# Mutating a minibinder against a DUF4446 domain

An exposed β-sheet poses a chemical problem: a partner has to cover its greasy side chains while accommodating the polar and charged groups around them. The target here, a DUF4446 domain-containing protein from Armatimonadota, offered such a face, with leucine, valine, methionine and phenylalanine bordered by arginine, lysine and glutamine. All structures and outcomes below are a structural model's predictions, plausible but never checked by measurement.

Target sequence: MEQKLAELEGRSTRLENALAVSKRHLGLVRYDAFDDVGGNQSFTMAVYDDAGNGAVLTSIIGRTDCRVYCKPLVNGRSERDLSQEEQRAIREAKAAGPKPILSPE

Starting binder, 84 residues: MKIIEEEEYESYKDEEKGDDIDVSIYDLEKDGELYTLIAPEETINGETNHVVFVLLDKNNNILKVKMFKEGFDESFEKIMEEIQ

The predicted pose of the binder on its target:
């Protein structure tokens, strides 16, 4: 009994530590960056762990090109000013709450 | 790099236009170090429009940001070869 409990407590601690560093906060906004593309194919996505560490990724879709840009998030902040779309993506991630960990088989 | 865990977190669908953004996140390991690969894929009418990969190390440094217009499986093979 006591050994089984110790094993379960050890597994629980490891799971809690894994959850703390998992990038399980996700928010995404879609938009058109240019009039000639349409379809809201551009997007900005925030993805970060429980400590607010992760990234904000922007994909801008033009008629003939695509640009991708990524800023790091450290403790929920970036050293660079965030655009309106980047701020919205972070708010969407906060509003959605943390995603459960889905372990593929 | 080896895949420790593969997860698909969210699908952002516009059913009227038949497009979708599916975000997948992979936990990777190489030489005892952990990495995260983040992969939003945009599809239009069931066909990949583009997929983006972002590679982070354990300290949240952005090591690579790359976009592909191939299908997801081909693009995944290419990025995994690039980040070996």
């Amino acid at each position: 009994m006591e050994q089984k409990l110790a094993e379960l407590e050890g597994r629980s601690t490891r799971l809690e530590n894994a959850l703390a560093v998992s990038k399980r906060h996700l928010g995404l906004v879609r938009y058109d960056a240019f009039d000639d593309v349409g379809g809201n194919q551009s997007f900005t996505m925030a993805v970060y762990d429980d400590a607010g560490n992760g990234a904000v990724l922007t994909s801008i879709i033009g008629r003939t090109d695509c640009r991708v840009y990524c800023k790091p998030l450290v403790n929920g902040r970036s050293e660079r000013d965030l655009s309106q779309e980047e701020q919205r993506a972070i708010r969407e991630a906060k509003a959605a709450g943390p995603k459960p960990i889905l372990s593929p088989e | 790099m080896k895949i420790i865990e593969e997860e698909e977190y969210e699908s952002y669908k516009d059913e009227e236009k038949g497009d979708d953004i599916d975000v997948s996140i992979y936990d990777l390991e190489k030489d005892g170090e952990l990495y995260t690969l983040i992969a939003p894929e945009e599809t239009i009418n069931g066909e990949t429009n583009h997929v983006v990969f972002v590679l982070l190390d354990k300290n949240n440094n952005i090591l690579k940001v790359k976009m592909f217009k191939e299908g997801f499986d081909e693009s995944f093979e290419k990025i995994m070869e690039e980040i070996q």

The starting binder met the target mainly through five strands. Each mutation was made in the binder and compared with the working design, the best one up to that point.

## Design 1: P40R

Binder P40, in the third strand, rested against target F43, M45 and L57. Arginine here was predicted to weaken binding greatly. It still touched F43 and M45, but lost L57 and brought its positive charge close to target R30. Repulsion, together with placing a charge on a hydrophobic patch, was the likely cost.

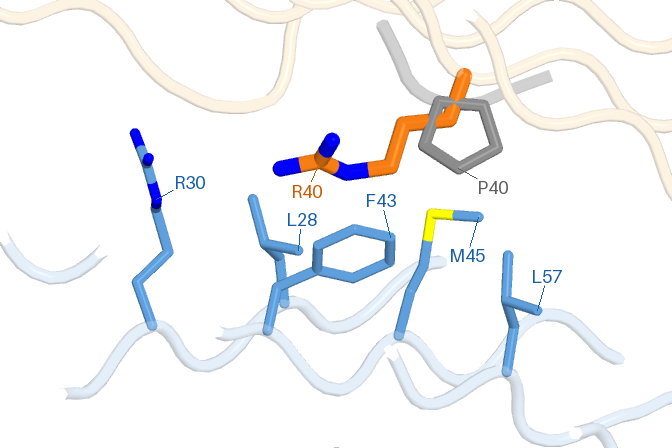
P40R with target L28, R30, F43, M45 and L57; in close-ups the old side chain is gray, the new one orange and target residues blue. Only one of the repeated predictions is pictured each time, with dashes for its possible hydrogen bonds; the discussion ignores those that don't recur across predictions.

## Design 2: H50F

In the fourth strand, binder H50 hydrogen-bonded to target S59 and lay against I61. Predicted affinity was lower with phenylalanine. The new ring met target F43 instead, giving up both original contacts. Phenylalanine lacks histidine's hydrogen-bonding nitrogens, and the added hydrophobic contact apparently did not compensate.

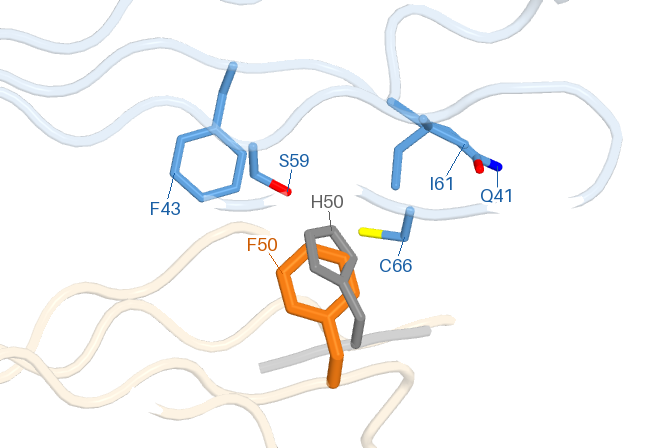
H50F with target Q41, F43, S59, I61 and C66.

## Design 3: E42R

Binder E42, in the third strand, formed a salt bridge with target R30 and touched Q41. Reversing its charge left predicted affinity about the same. Arginine stayed against Q41 and hydrogen-bonded to its backbone, while binder D19 gained a backbone hydrogen bond to R30. The salt bridge seemed replaceable.

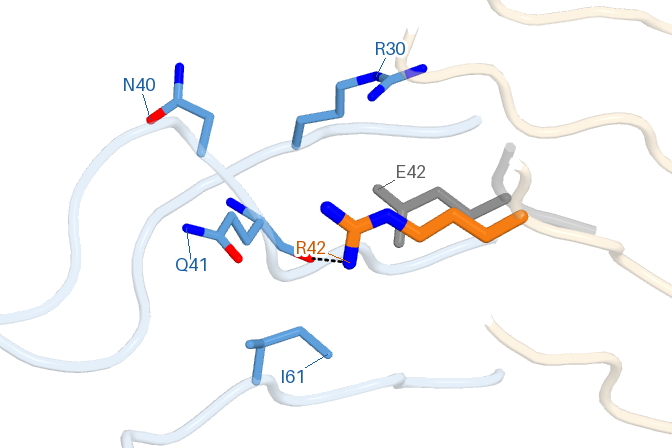
E42R with target R30, N40, Q41 and I61.

## Design 4: L56D

Binder L56, in the fourth strand, only grazed target K23, G54 and A55. The aspartate variant underperformed badly in silico. D56 made no lasting target contact, and the binder shifted on the target. Leucine's faint contacts hardly explained so large a loss; a charge here may have been costly to bury or may have disturbed the binder's own packing.

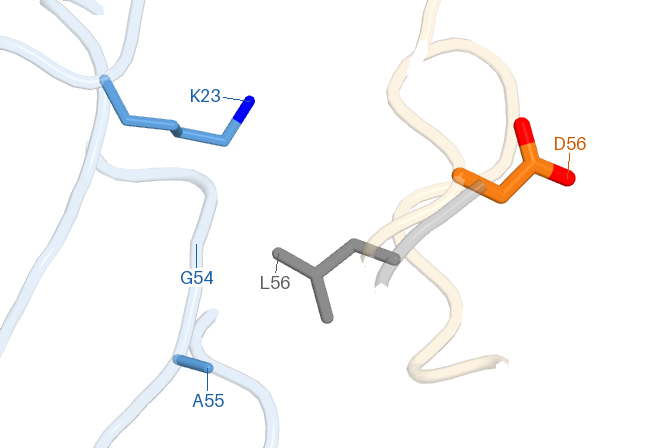
L56D with target K23, G54 and A55.

## Design 5: K17T

From a loop, binder K17 brushed target G39 and N40. The modelled interaction was essentially unchanged with threonine. The shorter side chain had no persistent contact with the target, suggesting that this peripheral lysine had contributed little.

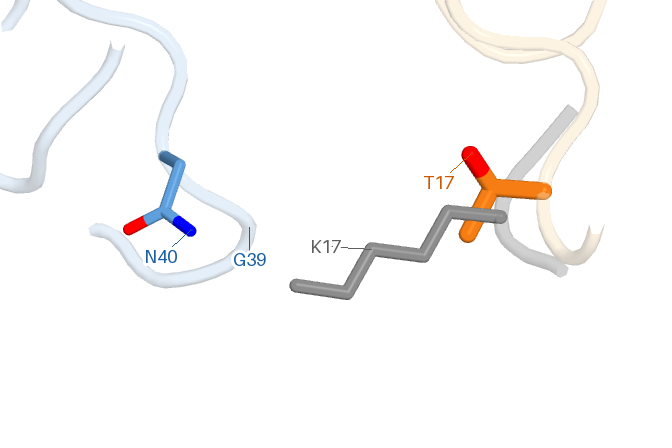
K17T with target G39 and N40.

## Design 6: I38L

Binder I38, in the third strand, sat against target V47. Its isomer leucine performed about equally in silico. It kept the V47 contact, so this spot appeared to accept either branching pattern in a hydrophobic side chain of this size.

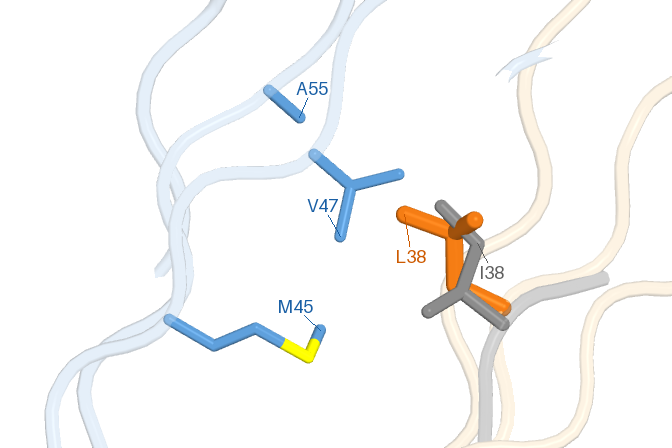
I38L with target M45, V47 and A55.

## Design 7: Y12W

In the first strand, binder Y12 leaned on target L28 and made a backbone hydrogen bond to R30. Tryptophan was predicted to have little effect on binding. The larger ring covered target L26 as well as L28, but the R30 bond disappeared, perhaps making an even trade.

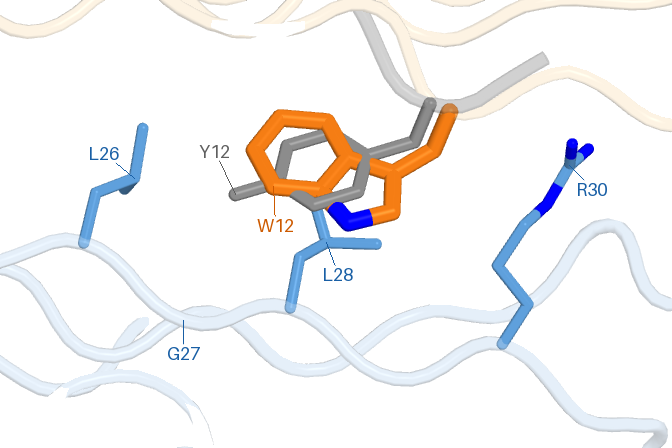
Y12W with target L26, G27, L28 and R30.

## Design 8: I62Y

Binder I62 reached from a loop onto target C70, K71 and P72. Tyrosine was predicted to diminish binding. It retained C70 and P72 but lost K71, and farther away, binder Y12 and H50 came off target L28 and I61. The long, flat ring probably fitted less well than compact isoleucine.

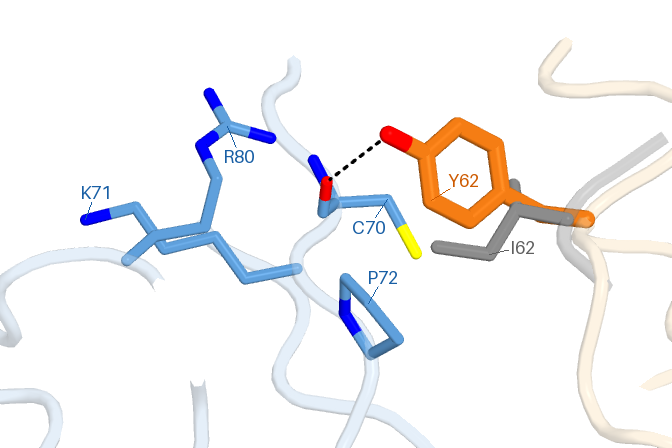
I62Y with target C70, K71, P72 and R80.

## Design 9: E42L

This mutation replaced binder E42, the partner of target R30 and Q41, with a nonpolar side chain. Predicted affinity hardly moved. Leucine touched Q41 and could form no salt bridge, a further sign that the charge pair was dispensable.

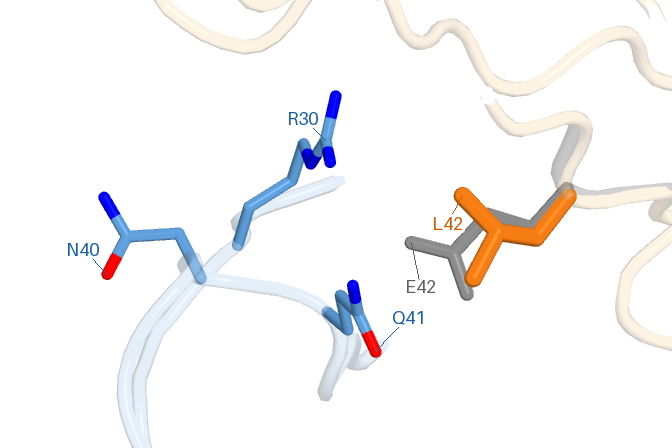
E42L with target R30, N40 and Q41.

## Design 10: Y12D

Binder Y12, with its contact to target L28 and backbone bond to R30, became aspartate. The modelled interaction stayed comparable. D12 touched L28 and R30 without forming a salt bridge. Since both tryptophan and aspartate were tolerated, side-chain identity seemed to matter little here.

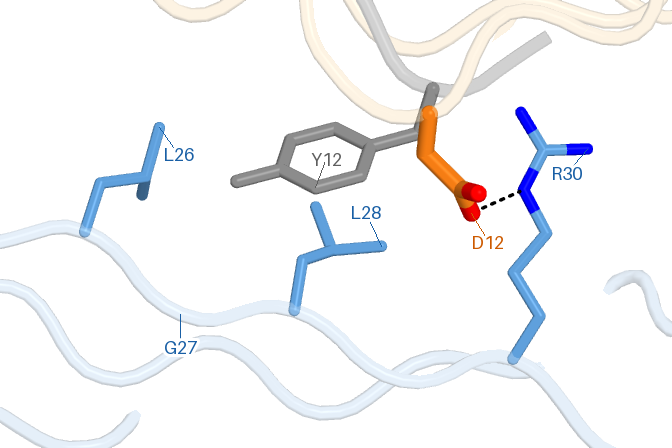
Y12D with target L26, G27, L28 and R30.

## Design 11: I21V

Binder I21, in the second strand, nestled among target L28, R30 and F43. Trimming it to valine made no clear difference to predicted binding. Valine lost R30 but kept L28 and F43, which were probably the contacts that mattered.

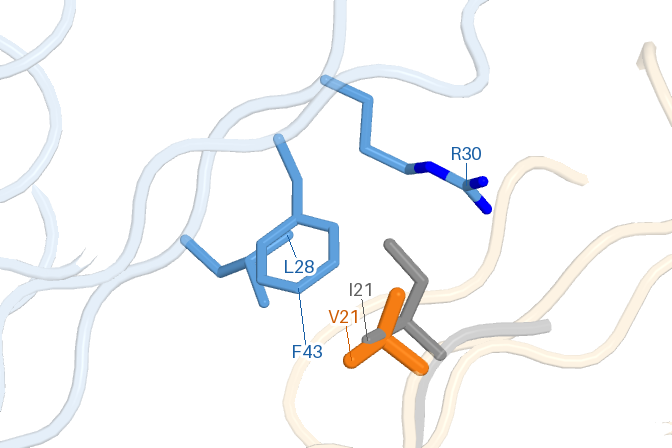
I21V with target L28, R30 and F43.

## Design 12: S11V

Binder S11, in the first strand, had no consistent contact with the target. Valine was predicted to strengthen binding. It settled onto target L26 and L28, while binder Y12 left L28 and exchanged its backbone bond for a different hydrogen bond and packing with R30. Binder E42 also gained contact with target F43. Valine likely helped by covering the leucines, and its preference for β-strands may have contributed. S11V was carried forward into the working design.

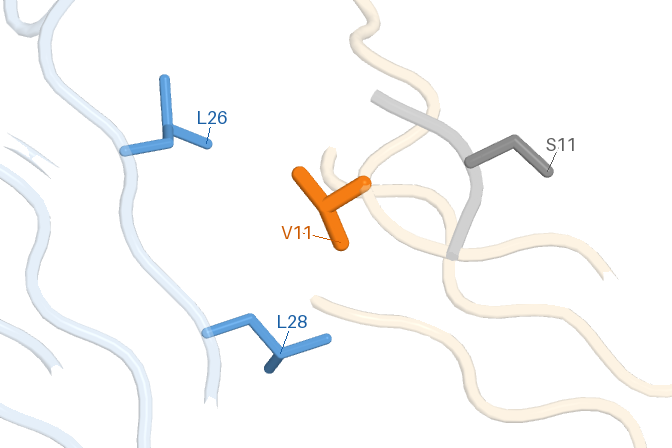
S11V with target L26 and L28.

## Design 13: M67K

In the fifth strand, binder M67 lay across target C66 and V68. With lysine, the modelled interaction got weaker. K67 hydrogen-bonded to target S59 but abandoned both original partners, and binder Y12 lost its bond to R30. Although binder E42 regained a salt bridge with R30, the new polar contacts apparently could not replace methionine's hydrophobic cover.

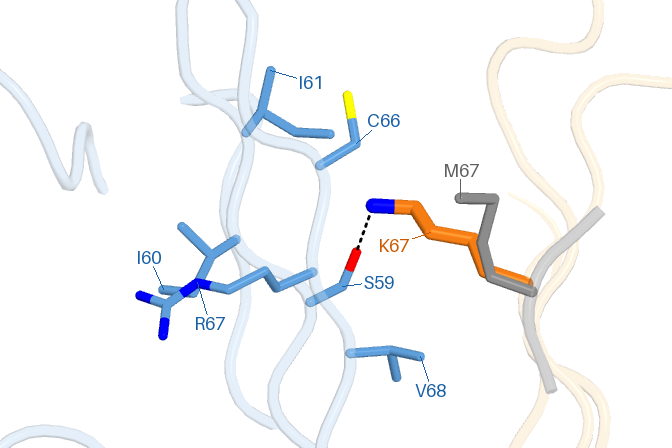
M67K with target S59, I60, I61, C66, R67 and V68.

## Design 14: N49D

In the working design, binder N49 of the fourth strand only skimmed target Q41 and I61. Aspartate left predicted affinity roughly level. It remained in faint contact with I61 alone, probably too far toward the edge for its charge to matter.

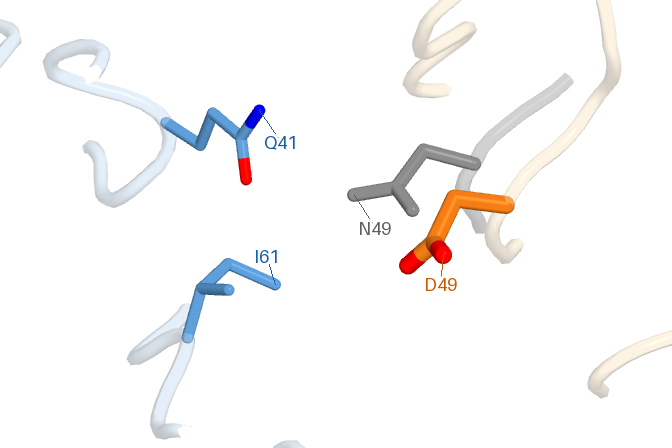
N49D with target Q41 and I61.

## Design 15: N60R

Binder N60, in a loop, fitted against target N53 and G54 and hydrogen-bonded to the backbones of G54 and L73. The arginine variant underperformed in silico. It touched target N53 and V74 but made neither hydrogen bond, and binder V11 lost target L28. Asparagine's short amide probably matched the backbone geometry in a way the longer side chain could not.

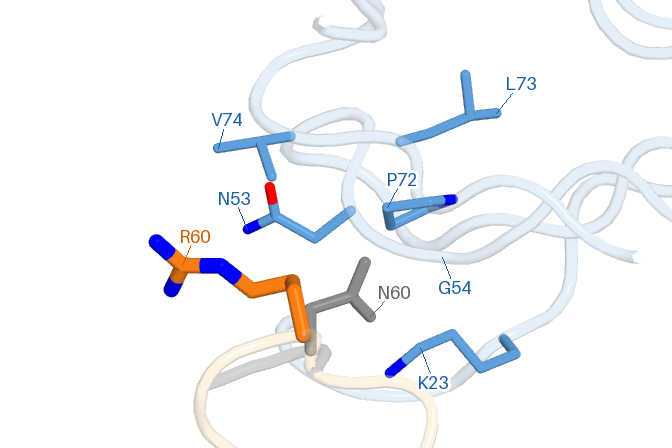
N60R with target K23, N53, G54, P72, L73 and V74.

## Design 16: E7L

Binder E7, in the first strand, rested on target I101. Leucine was predicted to leave binding much as it was. It kept that contact, and binder Y9 gained a hydrogen bond to the backbone of target P100. Extra hydrophobicity seemed to offer little at this edge.

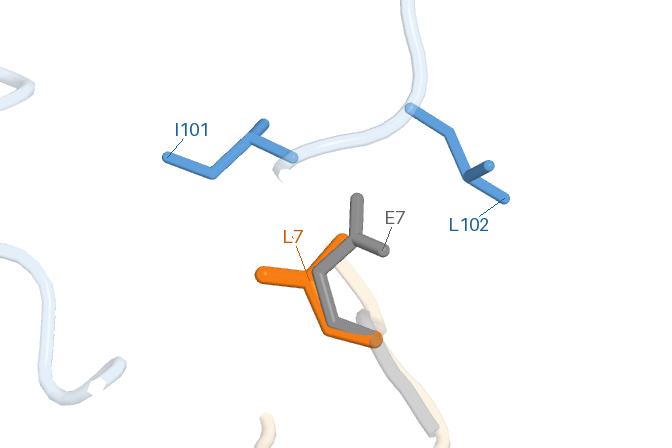
E7L with target I101 and L102.

## Design 17: E42Q

In the working design, binder E42 touched target Q41 and F43, with no salt bridge to R30. Glutamine was predicted to boost binding. It kept F43 and hydrogen-bonded to both the side chain and backbone of Q41. Binder D19 also bonded to Q41, although binder V52 and V54 lost target L57. The amide's ability to both donate and accept hydrogen bonds may explain the gain: leucine could do neither, and arginine had bonded only to the backbone, though both were tried before S11V. E42Q joined the working design.

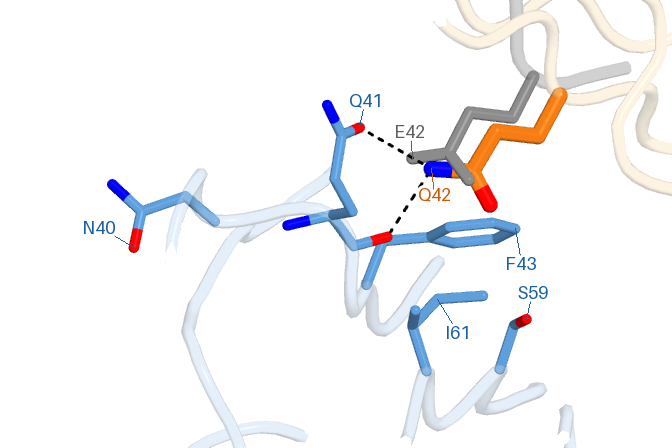
E42Q with target N40, Q41, F43, S59 and I61.

## Design 18: E7N

Binder E7 now touched target I101 and hydrogen-bonded to S103. Predicted affinity was similar with asparagine. N7 held no regular target contact, which, together with the leucine result, suggested that the interface depended little on this position.

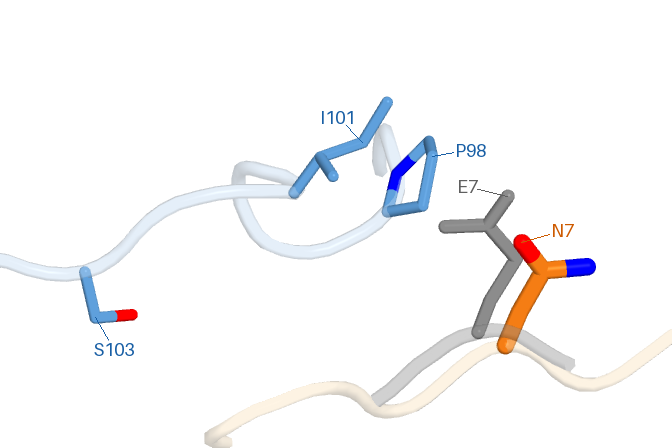
E7N with target P98, I101 and S103.

## The final design

The best design overall was design 17, carrying S11V and E42Q. It outperformed the starting binder in silico, and its interface was modelled with confidence.

Final sequence: MKIIEEEEYEVYKDEEKGDDIDVSIYDLEKDGELYTLIAPEQTINGETNHVVFVLLDKNNNILKVKMFKEGFDESFEKIMEEIQ

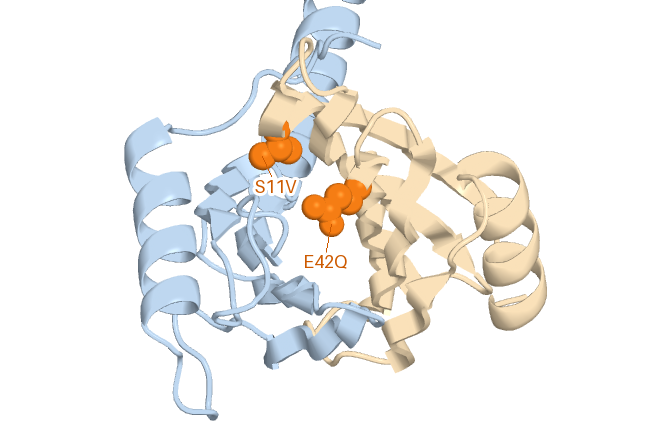
The final complex, with the target pale blue, the binder pale orange and the side chains that differ from the start as orange spheres.

## What this target wants from a binder

The predictions favored uncharged, largely hydrophobic cover across the target's sheet. That meant valine at binder position 11 by target L26 and L28, proline at 40 on F43, M45 and L57, isoleucine at 62 on C70 through P72, and methionine at 67 on C66 and V68. Binder position 21 accepted isoleucine or valine, and 38 accepted isoleucine or leucine. Leucine at 56 was worth keeping despite its modest contacts. Binder V23, V52 and V54 also covered the sheet but were never mutated.

Around that core, the predictions favored well-placed hydrogen bonders: binder Q42 for target Q41, H50 for S59, and N60 for the backbones of G54 and L73. Binder positions 7, 12, 17 and 49 tolerated the replacements tried, and a salt bridge to target R30 appeared unnecessary.

They argued against charged side chains at binder positions 40, 56 and 67, against an aromatic ring in place of I62, and against giving up the hydrogen bonds of H50 or N60 for bulkier side chains.